The target is the ribonuclease P protein component of a Clostridiales bacterium: MQKQYRLTGSRSFDYLYKRGAVYKNHILVLYVAKSKFSLPKVGFSVGKKVGGSVQRNRTKRRLREAFRRELEHIAVGYNYVIVARSGSAERSYDEMREAMISLLKQAGKYALSSEE

The starting binder is a nanobody, numbered sequentially along its chain: QVQLVESGGGVVQPGRSLRLSCAASGSLSNFRVIGWYRQAPGKQRELVASIQVLTGMTNYADSVKGRFTISRDNSKNTMYLQMNSLKPEDTAVYYCYAIDRSAGFGDDPEDYAYWGQGTQVTVSS

The predicted pose of the binder on its target:
């Protein structure tokens, strides 16, 4: 994940937890709130319930890569926080990416390419 | 270098409509986001409307939602802003802008933005 897309500071995460719309599946939780920036900013939260530090770092890296891969399909003008649930470390990369896309679709923040 | 040229500004009475155009010197597919900002006297530049080029998803400022419509014609490399039910508070210089598709690979989006020179919209009786 490139730096300009990252949420920074604990206050940014707190705002999304308190004021953001929430979407869940069995793998991930998504928080979404409107932003004034042109490009989306995103934070990833992977807690101890996911596993040890190696597992958590791997899970966080996979979530970042999934978001980056889908970046052009994700609505701009919003900030996102993605929280890994306890079973997420057992999932393949593709399962994690599909779970993320599913939540973004539920939020109305994901679209396939339009025809040109 | 990318050039963006606005047209369609003018002076209108409240409640009337204007349509702004912005012609790009190259393909719109070279951009990630295209749209319009405005700046009123003494205020900061604010986003009015945008389109994500790949998906067609739009975003509008709350103050213009329902009154303004952003659109594009990819065959003419042109974007449009249809401004209906204009109010005095819509008076501003309107700038088209585009963000290069390469933005988001470690760079500040502001460094990848192209701006038009602006077109004046004045809403007064």
């Amino acid at each position: 994940m490139q730096k300009q897309y990252r949420l920074t500071g604990s206050r940014s995460f707190d705002y999304l937890y308190k004021r953001g719309a929430v979407y869940k599946n069995h793998i991930l939780v998504l928080y979404v709130a409107k932003s004034k920036f042109s490009l989306p900013k995103v934070g990833f939260s992977v807690g101890k319930k996911v596993g040890g530090s190696v597992q958590r770092n791997r899970t966080k890296r996979r979530l970042r890569e999934a978001f980056r891969r889908e970046l052009e399909h994700i609505a701009v003008g919003y900030n996102y926080v993605i929280v890994a649930r306890s079973g997420s470390a057992e999932r393949s990369y593709d399962e994690m990416r599909e779970a993320m896309i599913s939540l973004l679709k539920q939020a109305g923040k994901y679209a396939l390419s339009s025809e040109e | 270098q990318v050039q963006l040229v606005e047209s369609g500004g003018g002076v209108v009475q409240p409640g009337r409509s204007l349509r702004l155009s912005c012609a790009a010197s190259g393909s719109l597919s070279n951009f990630r986001v295209i749209g319009w900002y405005r700046q009123a006297p003494g205020k900061q530049r604010e986003l009015v409307a945008s389109i994500q080029v790949l998906t067609g998803m739009t975003n509008y400022a709350d103050s213009v939602k329902g009154r303004f419509t952003i659109s594009r014609d990819n065959s003419k490399n042109t974007m449009y802003l249809q401004m209906n039910s204009l109010k005095p508070e819509d008076t501003a210089v309107y700038y088209c802008y585009a963000i290069d598709r390469s933005a988001g690979f470690g760079d500040d989006p502001e460094d990848y933005a192209y701006w038009g020179q602006g077109t004046q919209v004045t809403v007064s009786s």

All structures and binding outcomes here are computed predictions, not measurements.

## Variant 1: position 52

Binding with Gln52→Met is predicted to worsen sharply. In the parent, this CDR2 glutamine hydrogen-bonds to the backbone of target Ile74 and Val76 and rests against Ala75 and Val76. Methionine is similar in size but has no amide, and losing those bonds probably explains why the variant finds no reliable pose.

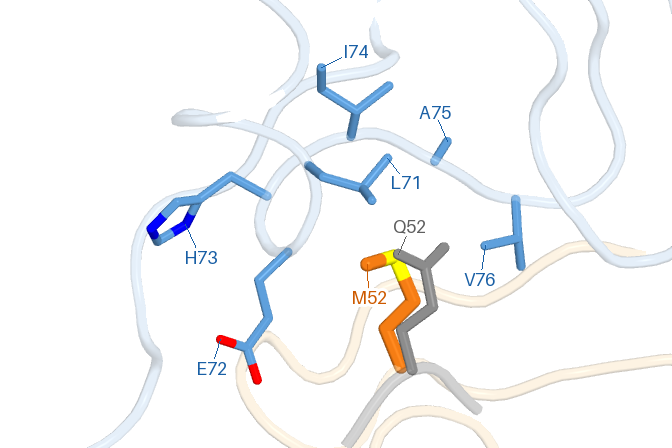
Gln52→Met beside target Ile74, Ala75 and Val76, with the old side chain gray, the new one orange and the target's residues blue. Only one of the repeated predictions is pictured each time, with dashes for its possible hydrogen bonds; the text goes by what most predictions agree on, which may be fewer bonds.

## Variant 2: positions 57, 106 and 109

Met57→Arg, Gly106→Phe and Pro109→Asp send predicted binding far below the parent's. CDR2's Met57 lies against target Ile74, Ala75 and Ala111, and CDR3's Pro109 against target Leu39, while Gly106 only grazes the target. Charges may suit those nonpolar surfaces poorly, but the pose is too uncertain to say.

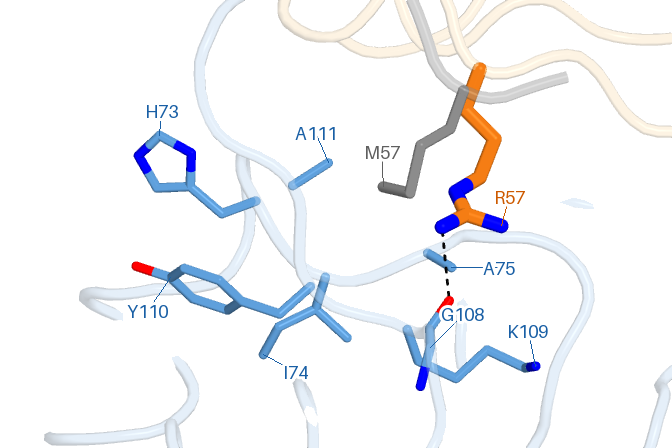
Met57→Arg near target Ile74, Ala75 and Ala111.

## Variant 3: positions 54, 57 and 104

When Leu54→Ala, Met57→Arg and Gly104→Leu are modeled, the complex is strongly destabilized, with no dependable pose. Alanine shortens a CDR2 side chain that meets target Glu72 and Ser113, and arginine again replaces a nonpolar contact. CDR3's Gly104 has no steady contact to lose. The three effects cannot be separated.

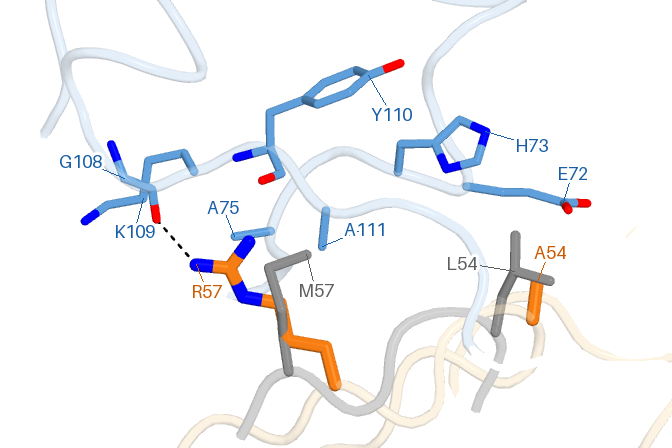
Met57→Arg and Leu54→Ala near target Glu72, Ala75 and Ala111.

## Variant 4: positions 32, 55 and 97

With Arg32→Tyr, Thr55→Val and Tyr97→Arg, the binder is predicted to be tighter than the parent. In CDR1, position 32 trades a salt bridge to target Glu72 for ring packing against Leu39, Leu71 and Glu72. CDR2's Val55 keeps threonine's contact with target Ala111 and adds His73 and Leu112, while CDR3's Arg97 hydrogen-bonds to target Ser38. Broader nonpolar packing may account for the gain. This variant becomes the parent.

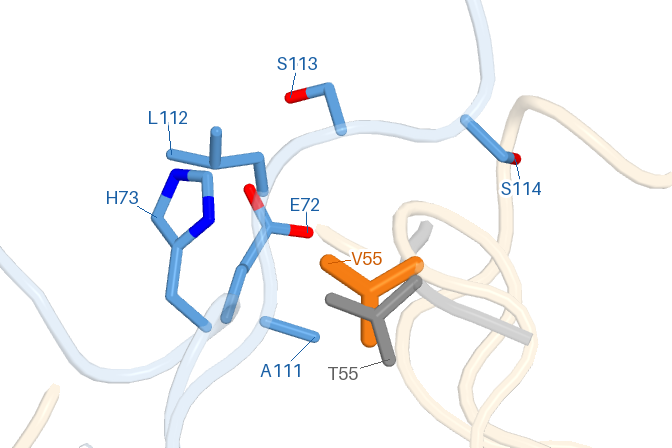
Thr55→Val near target His73, Ala111 and Leu112.

## Variant 5: positions 50, 54 and 99

Modeling Ser50→His, Leu54→Glu and Ile99→Thr appears to impair binding. CDR2's His50 gains a hydrogen bond to target Ser38, but CDR3's position 99 loses its light touch on target Leu39. Glu54, though it hydrogen-bonds to target Ser113, brings a negative charge beside target Glu72, and that repulsion may contribute.

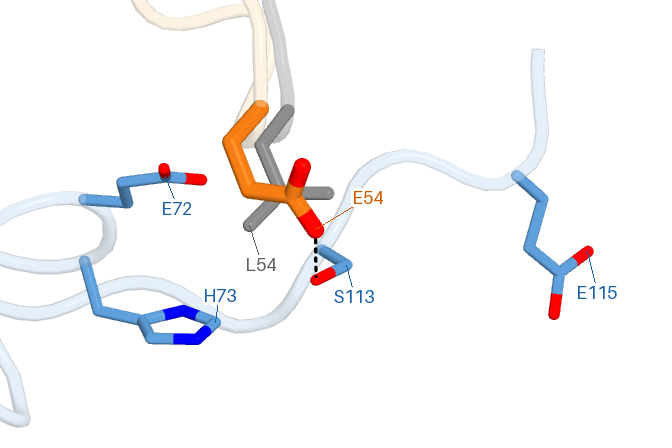
Leu54→Glu near target Glu72 and Ser113.

## Variant 6: positions 32, 56 and 104

Binding with Tyr32→Pro, Gly56→Pro and Gly104→Ser is expected to worsen greatly, and no trustworthy pose emerges. The binder loses the ring that covers target Leu39, Leu71 and Glu72. Both glycines have only marginal contacts, but two new prolines could distort CDR1 and CDR2.

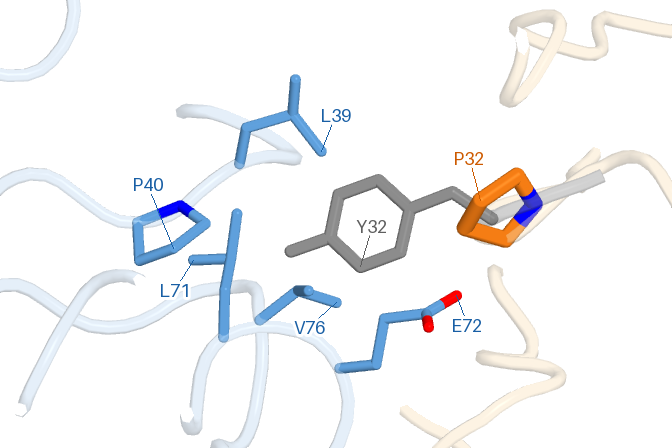
Tyr32→Pro, with the variant laid onto the parent's pose, near target Leu39, Leu71 and Glu72.

## Variant 7: positions 32, 56 and 59

Tyr32→Phe, Gly56→Pro and Asn59→Arg bring predicted binding steeply down, again without a settled pose. Phenylalanine keeps the ring, but arginine puts a positive charge where CDR2's Asn59 hydrogen-bonds to target Lys34. Pro56, shared with the previous variant, is another suspect.

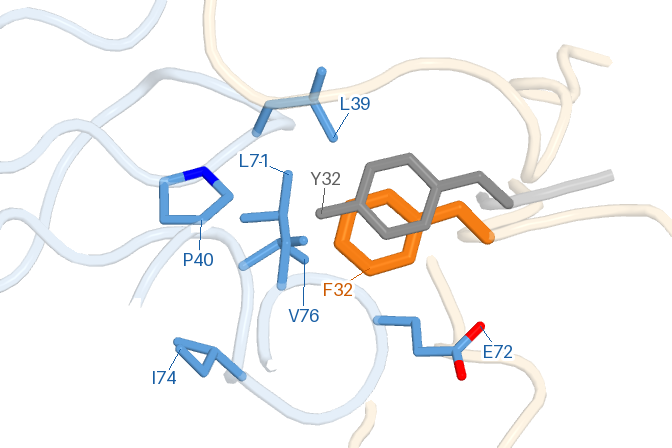
Tyr32→Phe near target Leu39, Leu71 and Glu72.

## Variant 8: positions 97, 106 and 111

When Arg97→Lys, Gly106→Phe and Asp111→Ser are modeled in CDR3, the complex is stabilized. Position 106 exchanges a backbone hydrogen bond with target Gln2 for packing against Met1 and Arg68, whose long side chains can cushion a ring. Lys97 drops the bond to target Ser38, and position 111 stays clear of the target. The new packing is a plausible, unisolated cause. All three mutations carry forward.

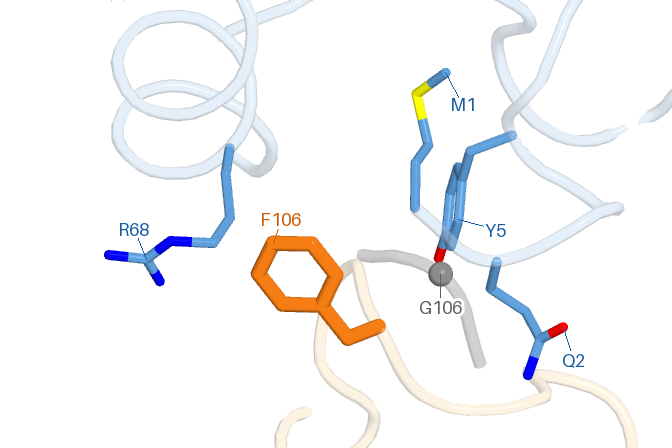
Gly106→Phe near target Met1, Gln2 and Arg68.

## Variant 9: positions 33, 104 and 105

With Val33→Thr, Gly104→Tyr and Phe105→Leu, the modeled binder is likely looser than the parent. CDR1's position 33 remains peripheral, and Tyr104 reaches target Leu71 and Glu72. However, the parent's Phe105 nestles among target Met1, Tyr5, Val42, Phe67, Arg68 and Leu71, whereas leucine keeps only a backbone bond to Gln2. That lost packing may outweigh the gain.

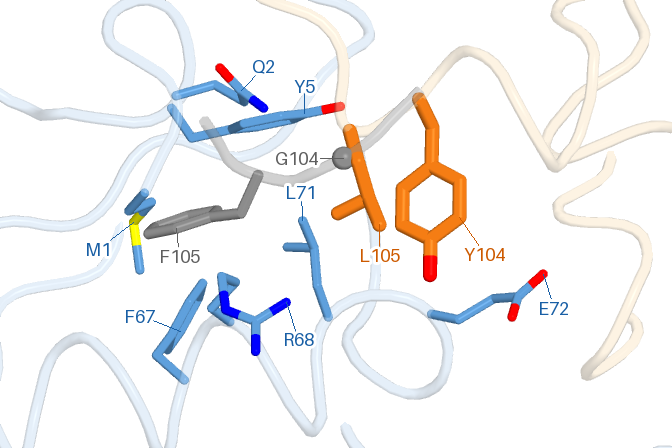
Phe105→Leu and Gly104→Tyr near target Tyr5, Phe67, Leu71 and Glu72.

## Variant 10: positions 32, 54 and 108

Modeling Tyr32→Arg, Leu54→Lys and Asp108→Tyr appears to impair binding severely. Arg32 restores the salt bridge to target Glu72 but gives up Leu39 and Leu71. Lys54 keeps leucine's contacts, and CDR3's Tyr108 settles against target Gln2 and Gln4. Lost nonpolar packing may matter, though the contacts do not fully explain so large a drop.

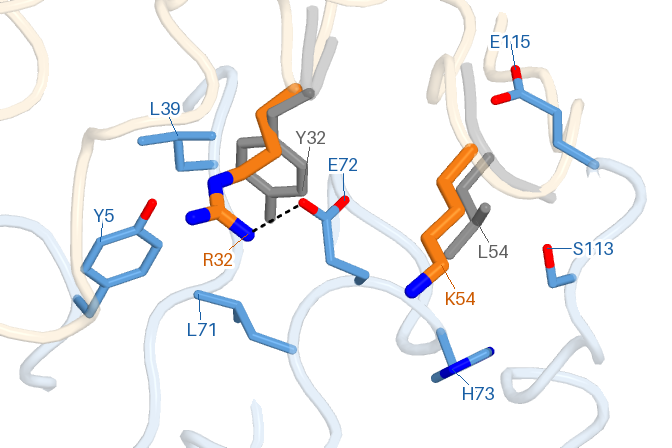
Leu54→Lys and Tyr32→Arg near target Leu39, Leu71, Glu72 and Ser113.

## Variant 11: positions 52, 55 and 101

Binding with Gln52→Trp, Val55→Asn and Arg101→Tyr is predicted to worsen drastically, leaving the pose unresolved. The binder gives up the amide that bonds to the target's backbone, a nonpolar contact with target Ala111 and Leu112, and a CDR3 salt bridge to target Glu72. Any of these losses could be responsible.

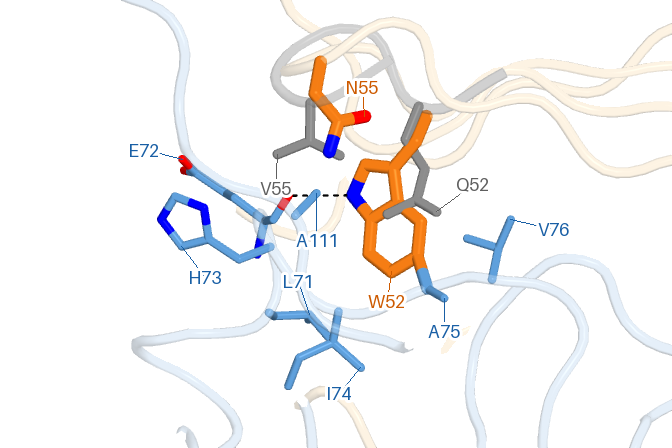
Gln52→Trp and Val55→Asn near target His73, Ile74, Val76 and Ala111.

## Variant 12: position 109

Pro109→Asp alone lowers predicted binding. The parent's proline sits against target Gln4, Tyr5 and Leu39, whereas aspartate makes no lasting contact. Binder Leu47, Asn59 and Phe105 lose contacts too, suggesting that the rigid ring both packs and helps position the binder.

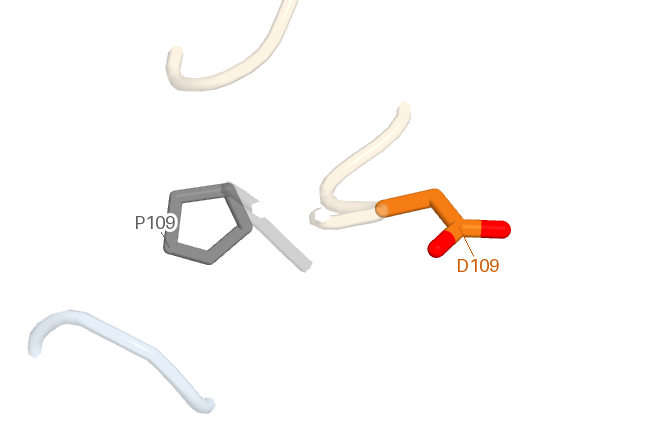
Pro109→Asp, with the parent laid onto the new pose and no target residue close enough to draw.

## Variant 13: positions 54, 55 and 107

When Leu54→Lys, Val55→Tyr and Asp107→Tyr are modeled, the complex is greatly destabilized and has no convincing pose. CDR3's Asp107 only brushes target Gln2 and Tyr5. Lys54 has kept its contacts once before, so crowding by Tyr55 near target His73, Ala111 and Leu112 is one possible cause.

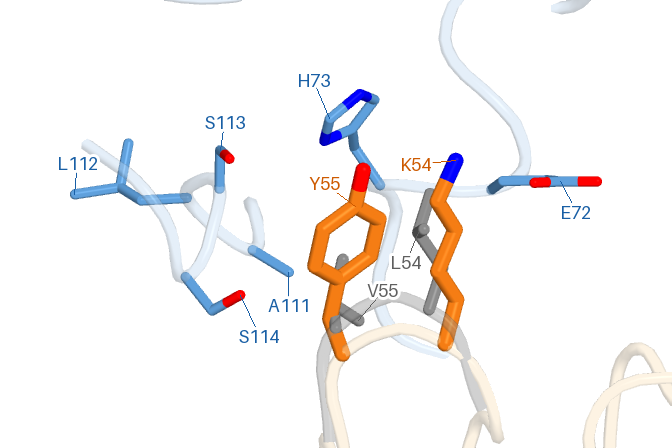
Val55→Tyr and Leu54→Lys near target Glu72, His73, Ala111 and Leu112.

## Variant 14: position 108

With Asp108→Asn, the binder is predicted to be on par with the parent. Aspartate skims target Gln2 and Gln4, and asparagine skims only Gln4, so the charge seems to matter little. The parent stays unchanged.

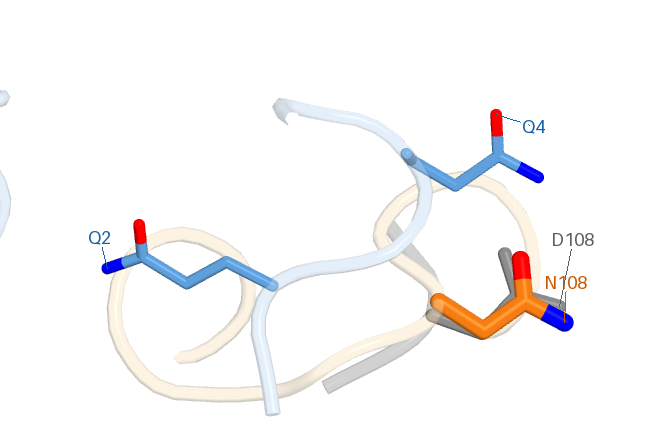
Asp108→Asn near target Gln2 and Gln4.

## Variant 15: positions 52, 53 and 54

Modeling Gln52→Phe, Val53→Met and Leu54→Phe appears to impair binding heavily, and no credible pose is found. Val53 hardly reaches the target, but Leu54 lies against target Glu72 and Ser113, and phenylalanine cannot reproduce Gln52's hydrogen bonds. The result echoes the other replacements of that glutamine.

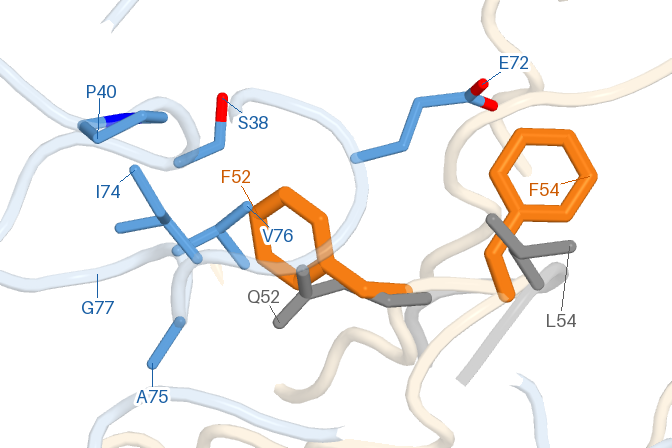
Gln52→Phe and Leu54→Phe, with the variant laid onto the parent's pose, near target Glu72, Ile74 and Val76.

## Variant 16: positions 103, 106 and 111

Binding with Ala103→Val, Phe106→Gly and Ser111→Asp is expected to worsen. CDR3 positions 103 and 111 make no steady contact before or after. Glycine removes the packing against target Met1 and Arg68, and binder Asn59 and Tyr60 lose their bonds to target Lys34. This supports a role for Phe106 without proving it.

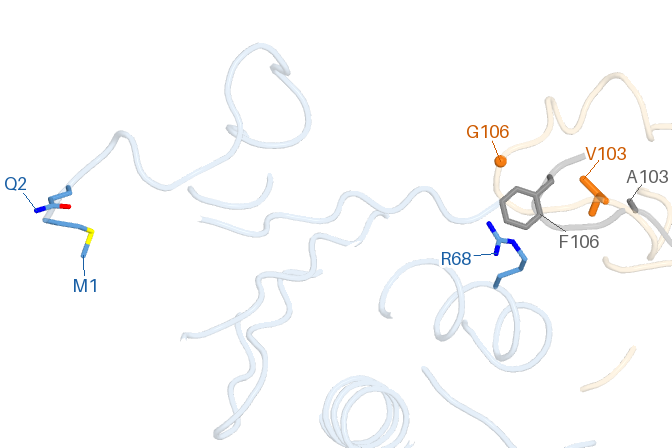
Phe106→Gly and Ala103→Val near target Met1, Gln2 and Arg68.

## Variant 17: position 104

Gly104→Leu raises predicted binding far above the parent's. Glycine merely grazes target Tyr5, whereas leucine packs against Leu71 and Glu72 and hydrogen-bonds through its backbone to Gln2. Binder Tyr32 shifts from target Leu71 toward Val76, and binder Asn59 and Phe105 lose their contacts with target Lys34 and Met1, respectively. Leucine probably covers nonpolar surface that glycine leaves open. This mutation is kept, and its effect alone suggests that its companions caused the drop in variant 3.

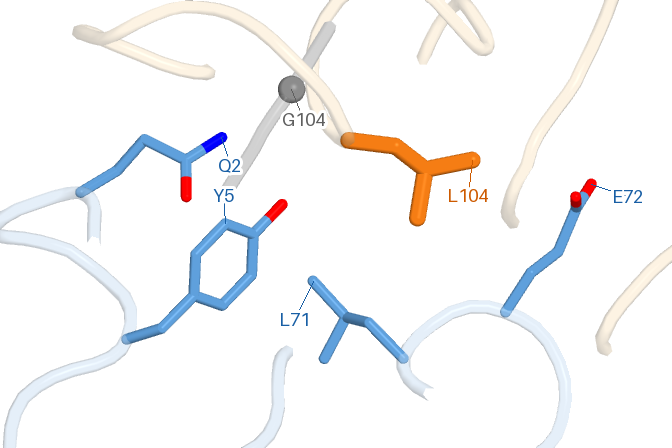
Gly104→Leu near target Gln2, Tyr5, Leu71 and Glu72.

## What the target wants

Variant 17 is the best design overall, carrying Arg32→Tyr, Thr55→Val, Tyr97→Lys, Gly104→Leu, Gly106→Phe and Asp111→Ser. It has a confidently modeled interface and is predicted to bind far better than the start.

Its sequence is: QVQLVESGGGVVQPGRSLRLSCAASGSLSNFYVIGWYRQAPGKQRELVASIQVLVGMTNYADSVKGRFTISRDNSKNTMYLQMNSLKPEDTAVYYCKAIDRSALFFDDPESYAYWGQGTQVTVSS

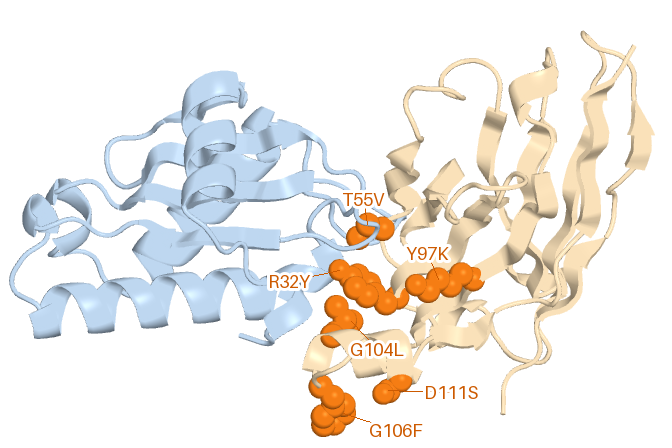
The whole final complex, target pale blue and binder pale orange, with side chains that differ from the start as orange spheres.

The predictions favor nonpolar cover for target Leu39, Leu71, Glu72 and Val76, supplied by binder Tyr32, Leu104 and Pro109, with Arg101 pairing with the glutamate's charge. In CDR2 they favor the amide of Gln52 against the backbone of target Ile74 and Val76, flanked by hydrophobic Leu54, Val55 and Met57. Single mutations support Gln52, Leu104 and Pro109, while evidence for the others is indirect. Variants keeping the rings at binder positions 105 and 106 also fare better, although those rings' earlier packing is not evident in the final model.

The predictions argue against replacing Gln52 or putting aspartate at 109. More tentatively, they disfavor charges at binder positions 54 and 57, a bulky ring at 55 and proline at 56.